An aspartate on the edge of a β-strand offers a binder both a backbone to pair with and a charge to meet. It belongs to a PIN domain-containing protein from Actinomycetes, where the site also takes in the end of a helix and the loop beyond it.

The target sequence is: MILLDSNALLWLVTGGSRLGPMARHALGGPGVPAYFSPVSVVELTIKKMLGKLDLMGPVSDAAGAAGLRELPLNGSQAEGIVSFPSLVRHDPFDRMLLAQARIEGMRLLTSDRVLLSAEPELTIDARA

The starting minibinder, 94 residues long, is: SVEEEAVKIAEKYAKELYKDLKKIKNLDFKLKLRVAGGRIYIVLYINKKSDEKAKEEAKKVFRKYMKELQKVLDKFLKENGYNGLSLNPTIIKE

Computed backbone of the complex, before any changes:
């Protein structure tokens, strides 16, 4: 099971041209569930409000249309960021996504080199 | 096929859009078209370091082309009884 980070989600819902062939293979398997988080919905919605992203309609609708399932956020997942003390100064959205993936037994699809280096067994390179 | 012809229409619009975007002084951009899952994705990537006036002009030009393309595709697909294809335009500043 795979959770997409915010950039990977954006890449997928805009046609996926930036996703690498290994990432496409990991997402493209029939019966392999892939997920998006409300954390990414917030982050991408903020980008829309700032004028950095002009995506038609709600982010969650685009994610659903791409075949993704929603992974609900809860407080114990959010507190799970304590499991990554070396990432304390890293972007809080990315930290919450990584914590969600760990607690739910998923791998996080990301292009973030810091996350890929810090947690190589928990992450999948979105560009590979 | 009807899908292949619709894609050709979108490609024609994307080519003309690219030519007009290239005319915008101090604009650094990429334009990508991809077809997947019954959707035509047209994505304009604008380098955020581009001049602000250029970025606003690029957005206006892109929206104008996508509005016209939407009208042409809707008419074409309706006339051919095809409803399995939609247009997904996006602008990303990065």
């Amino acid at each position: 099971m795979i959770l997409l980070d915010s950039n990977a989600l954006l890449w997928l819902v805009t046609g996926g041209s930036r996703l690498g062939p290994m990432a496409r293979h990991a997402l493209g398997g029939p019966g392999v569930p892939a997920y998006f988080s409300p954390v990414s919905v917030v982050e991408l919605t903020i980008k829309k409000m700032l004028g950095k992203l002009d995506l038609m309609g709600p982010v969650s609708d685009a994610a659903g249309a791409a075949g993704l399932r929603e992974l609900p956020l809860n407080g114990s997942q959010a507190e799970g960021i304590v499991s990554f003390p070396s990432l304390v100064r890293h972007d809080p959205f990315d930290r919450m996504l990584l914590a969600q993936a760990r607690i739910e037994g998923m791998r996080l699809l990301t292009s973030d080199r810091v996350l890929l280096s810090a947690e190589p067994e928990l992450t999948i390179d979105a560009r590979a | 096929s009807v899908e292949e012809e619709a894609v050709k229409i979108a490609e024609k619009y994307a080519k003309e859009l690219y030519k007009d975007l290239k005319k915008i002084k101090n604009l650094d951009f990429k334009l990508k078209l991809r077809v997947a899952g019954g959707r035509i994705y047209i994505v304009l990537y604008i380098n955020k370091k581009s001049d602000e006036k250029a970025k606003e002009e690029a957005k206006k030009v892109f929206r104008k082309y996508m509005k016209e393309l939407q009208k042409v595709l809707d008419k074409f697909l309706k006339e051919n009884g095809y409803n399995g294809l939609s247009l997904n335009p996006t602008i990303i500043k990065e």

All structures and changes in binding described here are predicted, not measured. Each design is made from the template, the best design so far, and residues belong to the binder unless marked as the target's. At the start, the binder's third strand pairs with target K52 and D54, while its first two strands cover target T14 and G15.

The first design is R34->L, on the first strand. The arginine lies against target G15 and hydrogen bonds to its backbone, close to the like charge of target R24. Predicted binding is greatly reduced, and the model cannot place the binder reliably. Losing the hydrogen bond may cost more than relieving the repulsion gains.

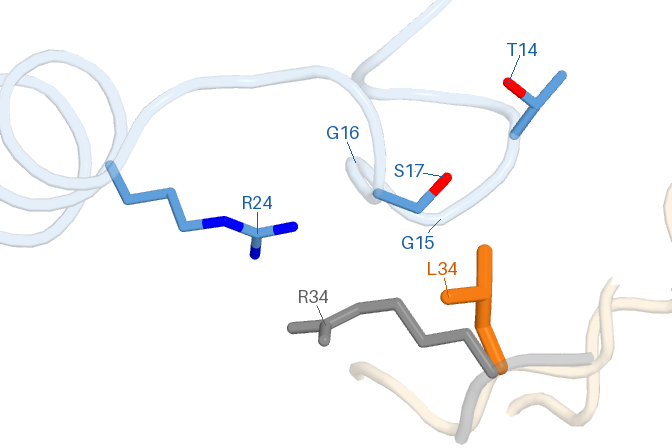
R34->L overlaid on the template's pose near target T14, G15 and R24, with the old side chain gray, the new one orange and target residues blue. The close-ups each come from a single predicted structure, whose polar contacts are dashed; the description keeps to bonds found in a majority of the models.

I91->E alters a third-strand residue that pairs backbone to backbone with target D54 and rests against it. The design is far inferior by the score, with no dependable pose. Glutamate probably suffers from facing another carboxylate.

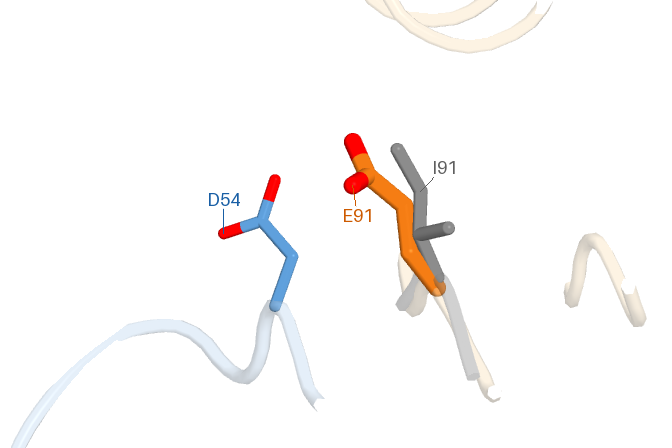
I91->E overlaid on the template's pose beside target D54.

V43->S + I91->E combines that edit with the replacement of a second-strand valine that touches target T14. The pair is predicted to bind much worse, and its placement is uncertain. Since the glutamate alone carries a large penalty, the serine cannot be judged.

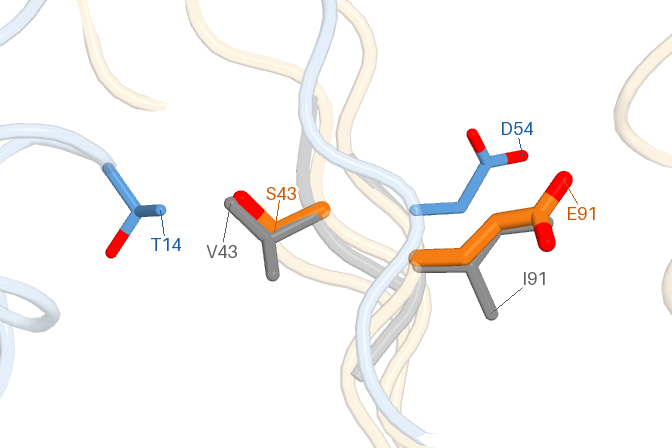
V43->S + I91->E overlaid on the template's pose with target T14 and D54.

L87->D changes a third-strand leucine that has no lasting contact with the target. It is expected to reduce affinity sharply, and no clear pose emerges. Interface contacts do not explain this; aspartate may destabilize the binder's own sheet.

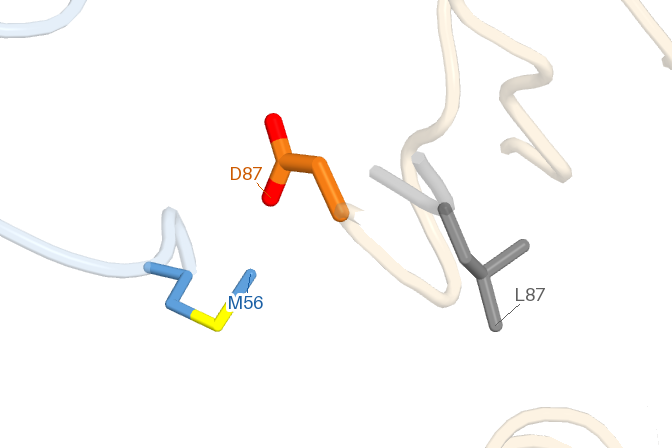
L87->D overlaid on the template's pose near target M56.

In T90->E + I91->K, the original threonine sits against target T14 and L55, and the isoleucine against target D54. By the model, this design is much less likely to bind, and its position is unresolved. Lysine might seem to suit the aspartate, but two long, charged side chains may disrupt close packing.

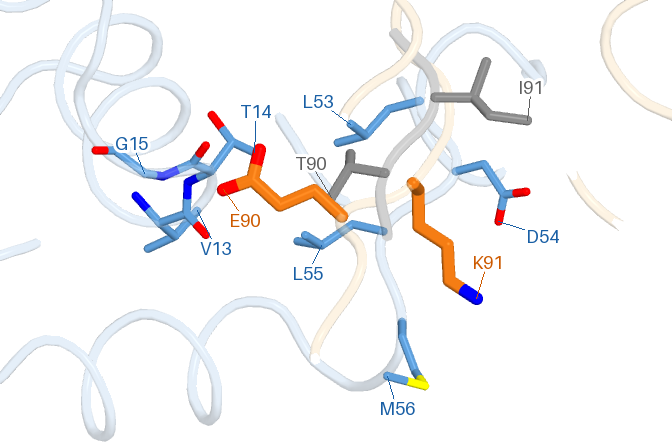
T90->E + I91->K overlaid on the template's pose near target T14, D54 and L55.

R39->L replaces a second-strand arginine that only grazes target A65. Predicted binding is reduced and the pose becomes doubtful, which so faint a contact does not explain.

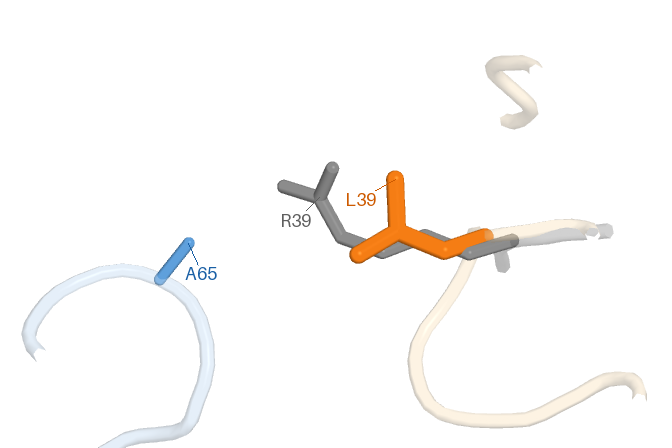
R39->L beside target A65.

T90->Y + K93->Y edits the threonine against target T14 and L55, along with a lysine that touches target K52 and pairs with its backbone. The result is far inferior by the score and lacks a reliable pose. A ring may be too large for position 90, though neither edit is tested alone.

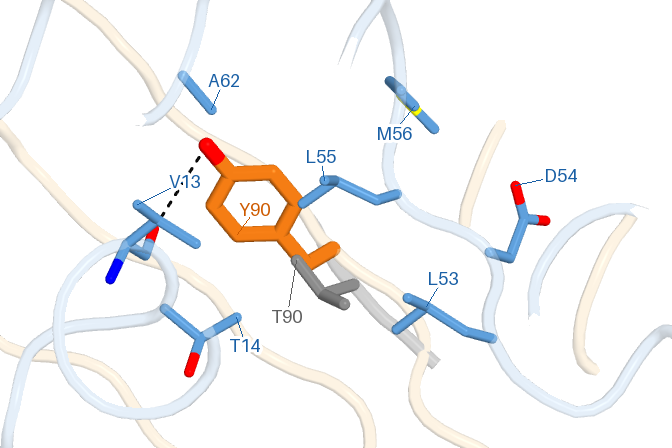
T90->Y among target T14, D54, L55 and M56.

V43->H exchanges the valine resting on target T14 for histidine. The design is predicted to bind much worse, with no settled placement. The larger, polar ring probably fits poorly where valine meets the threonine.

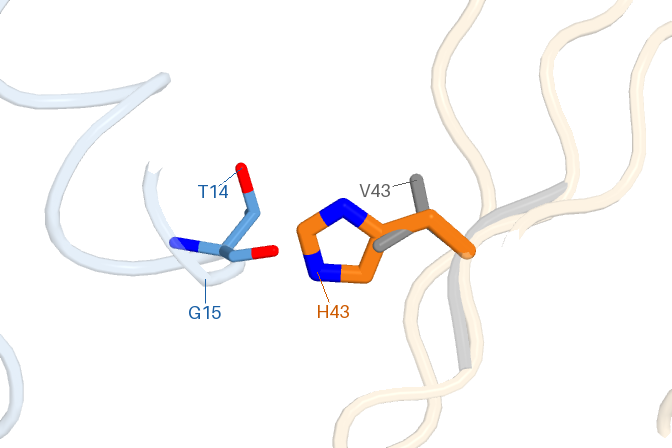
V43->H overlaid on the template's pose near target T14 and G15.

R34->T + K48->E replaces the arginine bonded to target G15 and a loop lysine with no regular target partner. Predicted binding is improved, and this design becomes the template. T34 still rests on target G15, E48 brushes target K52, and K32 now meets target S17. Threonine may preserve packing without repelling target R24, and glutamate may attract target K52, but their shares cannot be separated.

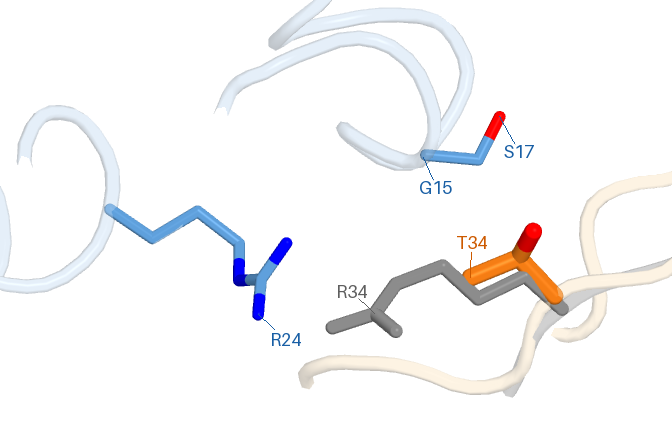
R34->T with target G15, S17 and R24.

T34->S takes a methyl group from the threonine lying on target G15. The edit is expected to reduce affinity greatly. Serine hardly reaches the glycine, and K32 loses its contact with target S17. Together with the leucine result, this suggests a need for a compact, β-branched side chain.

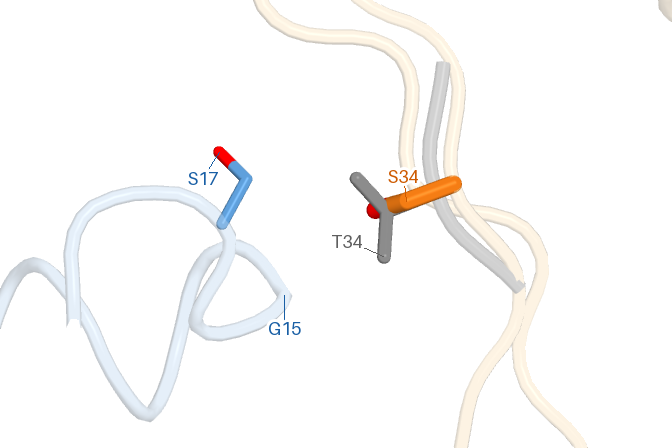
T34->S with target G15 and S17.

Y41->H changes the second-strand ring that covers target T14 and G15. This design is superior by the score and is the new template. Histidine keeps both contacts, and N88 gains a hydrogen bond to the backbone of target V13. The smaller ring may let the sheet settle closer.

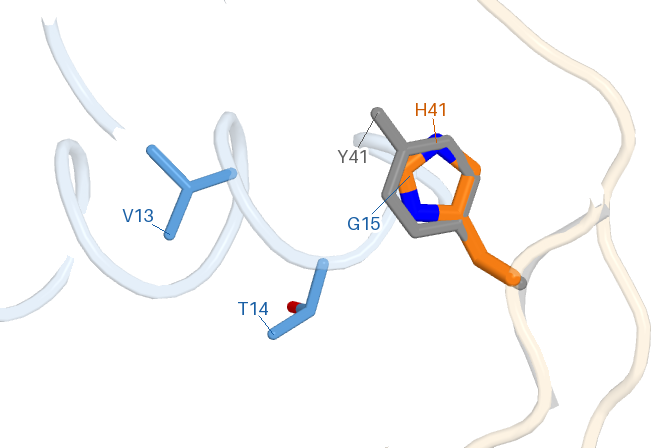
Y41->H with target V13, T14 and G15.

E68->D shortens a residue on the second helix that makes no sustained target contact. Predicted binding is essentially unchanged, and the template stands. Aspartate also stays clear of the target, which is probably why it matters little.

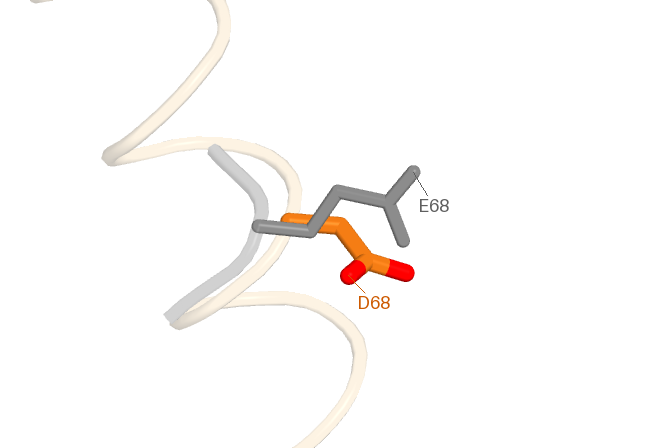
E68->D, with no target residue near enough to draw.

A36->Y + K93->R edits a first-strand alanine that skims target G15 and the lysine paired with target K52. The design is about level by the score, so neither edit is kept. Y36 lies against target L12 and G15, while R93 retains the pairing and adds a hydrogen bond to the backbone of target G51. The cost of ordering and desolvating larger side chains may cancel the added contacts.

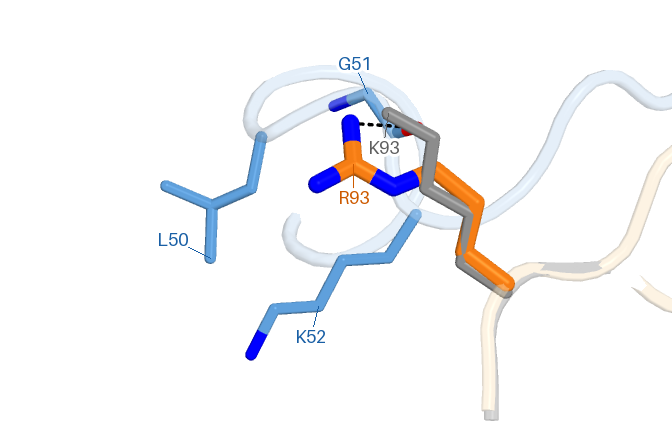
K93->R with target L50, G51 and K52.

I91->R + K93->F changes the residues paired with target D54 and K52. The model finds binding much less likely and offers no trustworthy pose. The cause is not isolated, but every design lacking I91 fares badly, perhaps because its β-branched side chain steadies the strand.

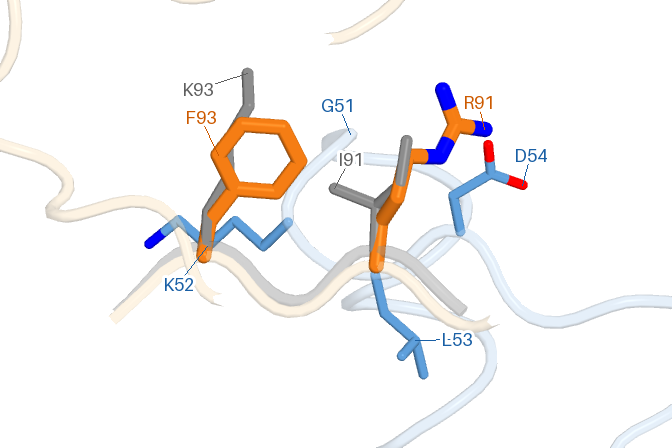
I91->R + K93->F overlaid on the template's pose along target G51 to D54.

E94->D shortens the terminal glutamate, which forms a salt bridge with target R18. The design is predicted to bind worse. The bridge persists, so the contacts give no clear reason; the shorter reach may strain it.

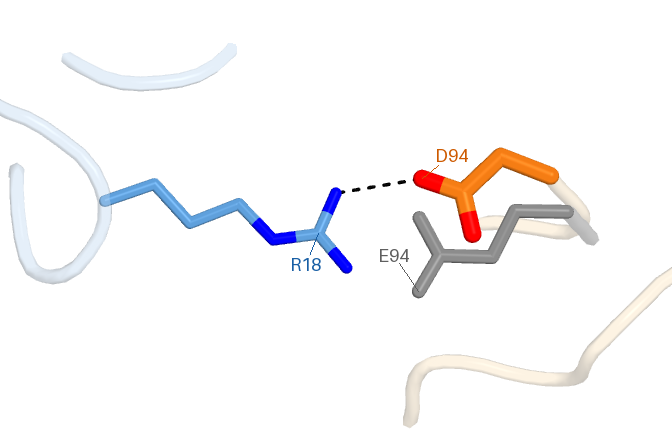
E94->D beside target R18.

K93->V replaces the lysine lying alongside target K52 in the paired strands. It is expected to enhance affinity greatly and joins the template. Valine keeps both pairing and packing, and K59 gains a hydrogen bond to the backbone of target G51. Valine probably helps by favoring a strand and removing a like charge, one that arginine retains. Tyrosine and phenylalanine also remove it, but appear only alongside other edits.

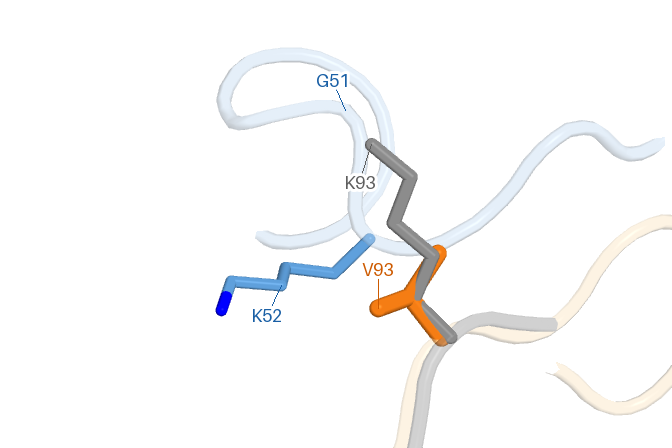
K93->V with target G51 and K52.

E94->S puts serine in place of the glutamate bridged to target R18. Predicted binding is reduced, and the glutamate stays. Serine holds no lasting contact, so the lost salt bridge is the likely cause.

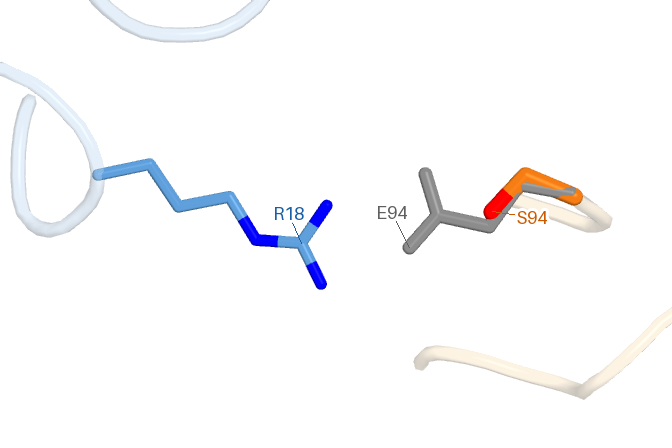
E94->S near target R18.

The best design overall carries R34->T + Y41->H + K48->E + K93->V. It has a confidently modelled interface and is predicted to bind far better than the start.

Its sequence is: SVEEEAVKIAEKYAKELYKDLKKIKNLDFKLKLTVAGGRIHIVLYINEKSDEKAKEEAKKVFRKYMKELQKVLDKFLKENGYNGLSLNPTIIVE

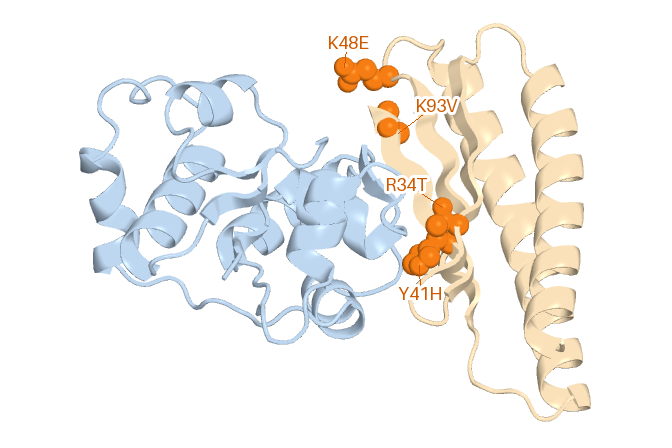
The final complex, with the target pale blue, the binder pale orange and the side chains that differ from the start as orange spheres.

The predictions favor a binder whose third strand pairs with target K52 and D54 through nonpolar, β-branched residues, V93 and I91. Beside them, T90 meets target T14 and L55, I92 meets target L10, and P89 meets target M56. Over target T14 and G15, they favor modest side chains: threonine at 34, histidine at 41 and valine rather than histidine at 43, although V43 is not among the final contacts.

Around this core, the favored design matches charges, with salt bridges from E48 to target K52, R63 to target D54 and a full-length glutamate at 94 to target R18. K59 and N88 add hydrogen bonds to the target's backbone. The predictions disfavor acids at 87 and 91, leucine at 34 or 39, and trimming T34 or E94. Paired edits that put charge or bulk at 90 or 91 are also disfavored, and extra contacts alone do not ensure better predicted binding.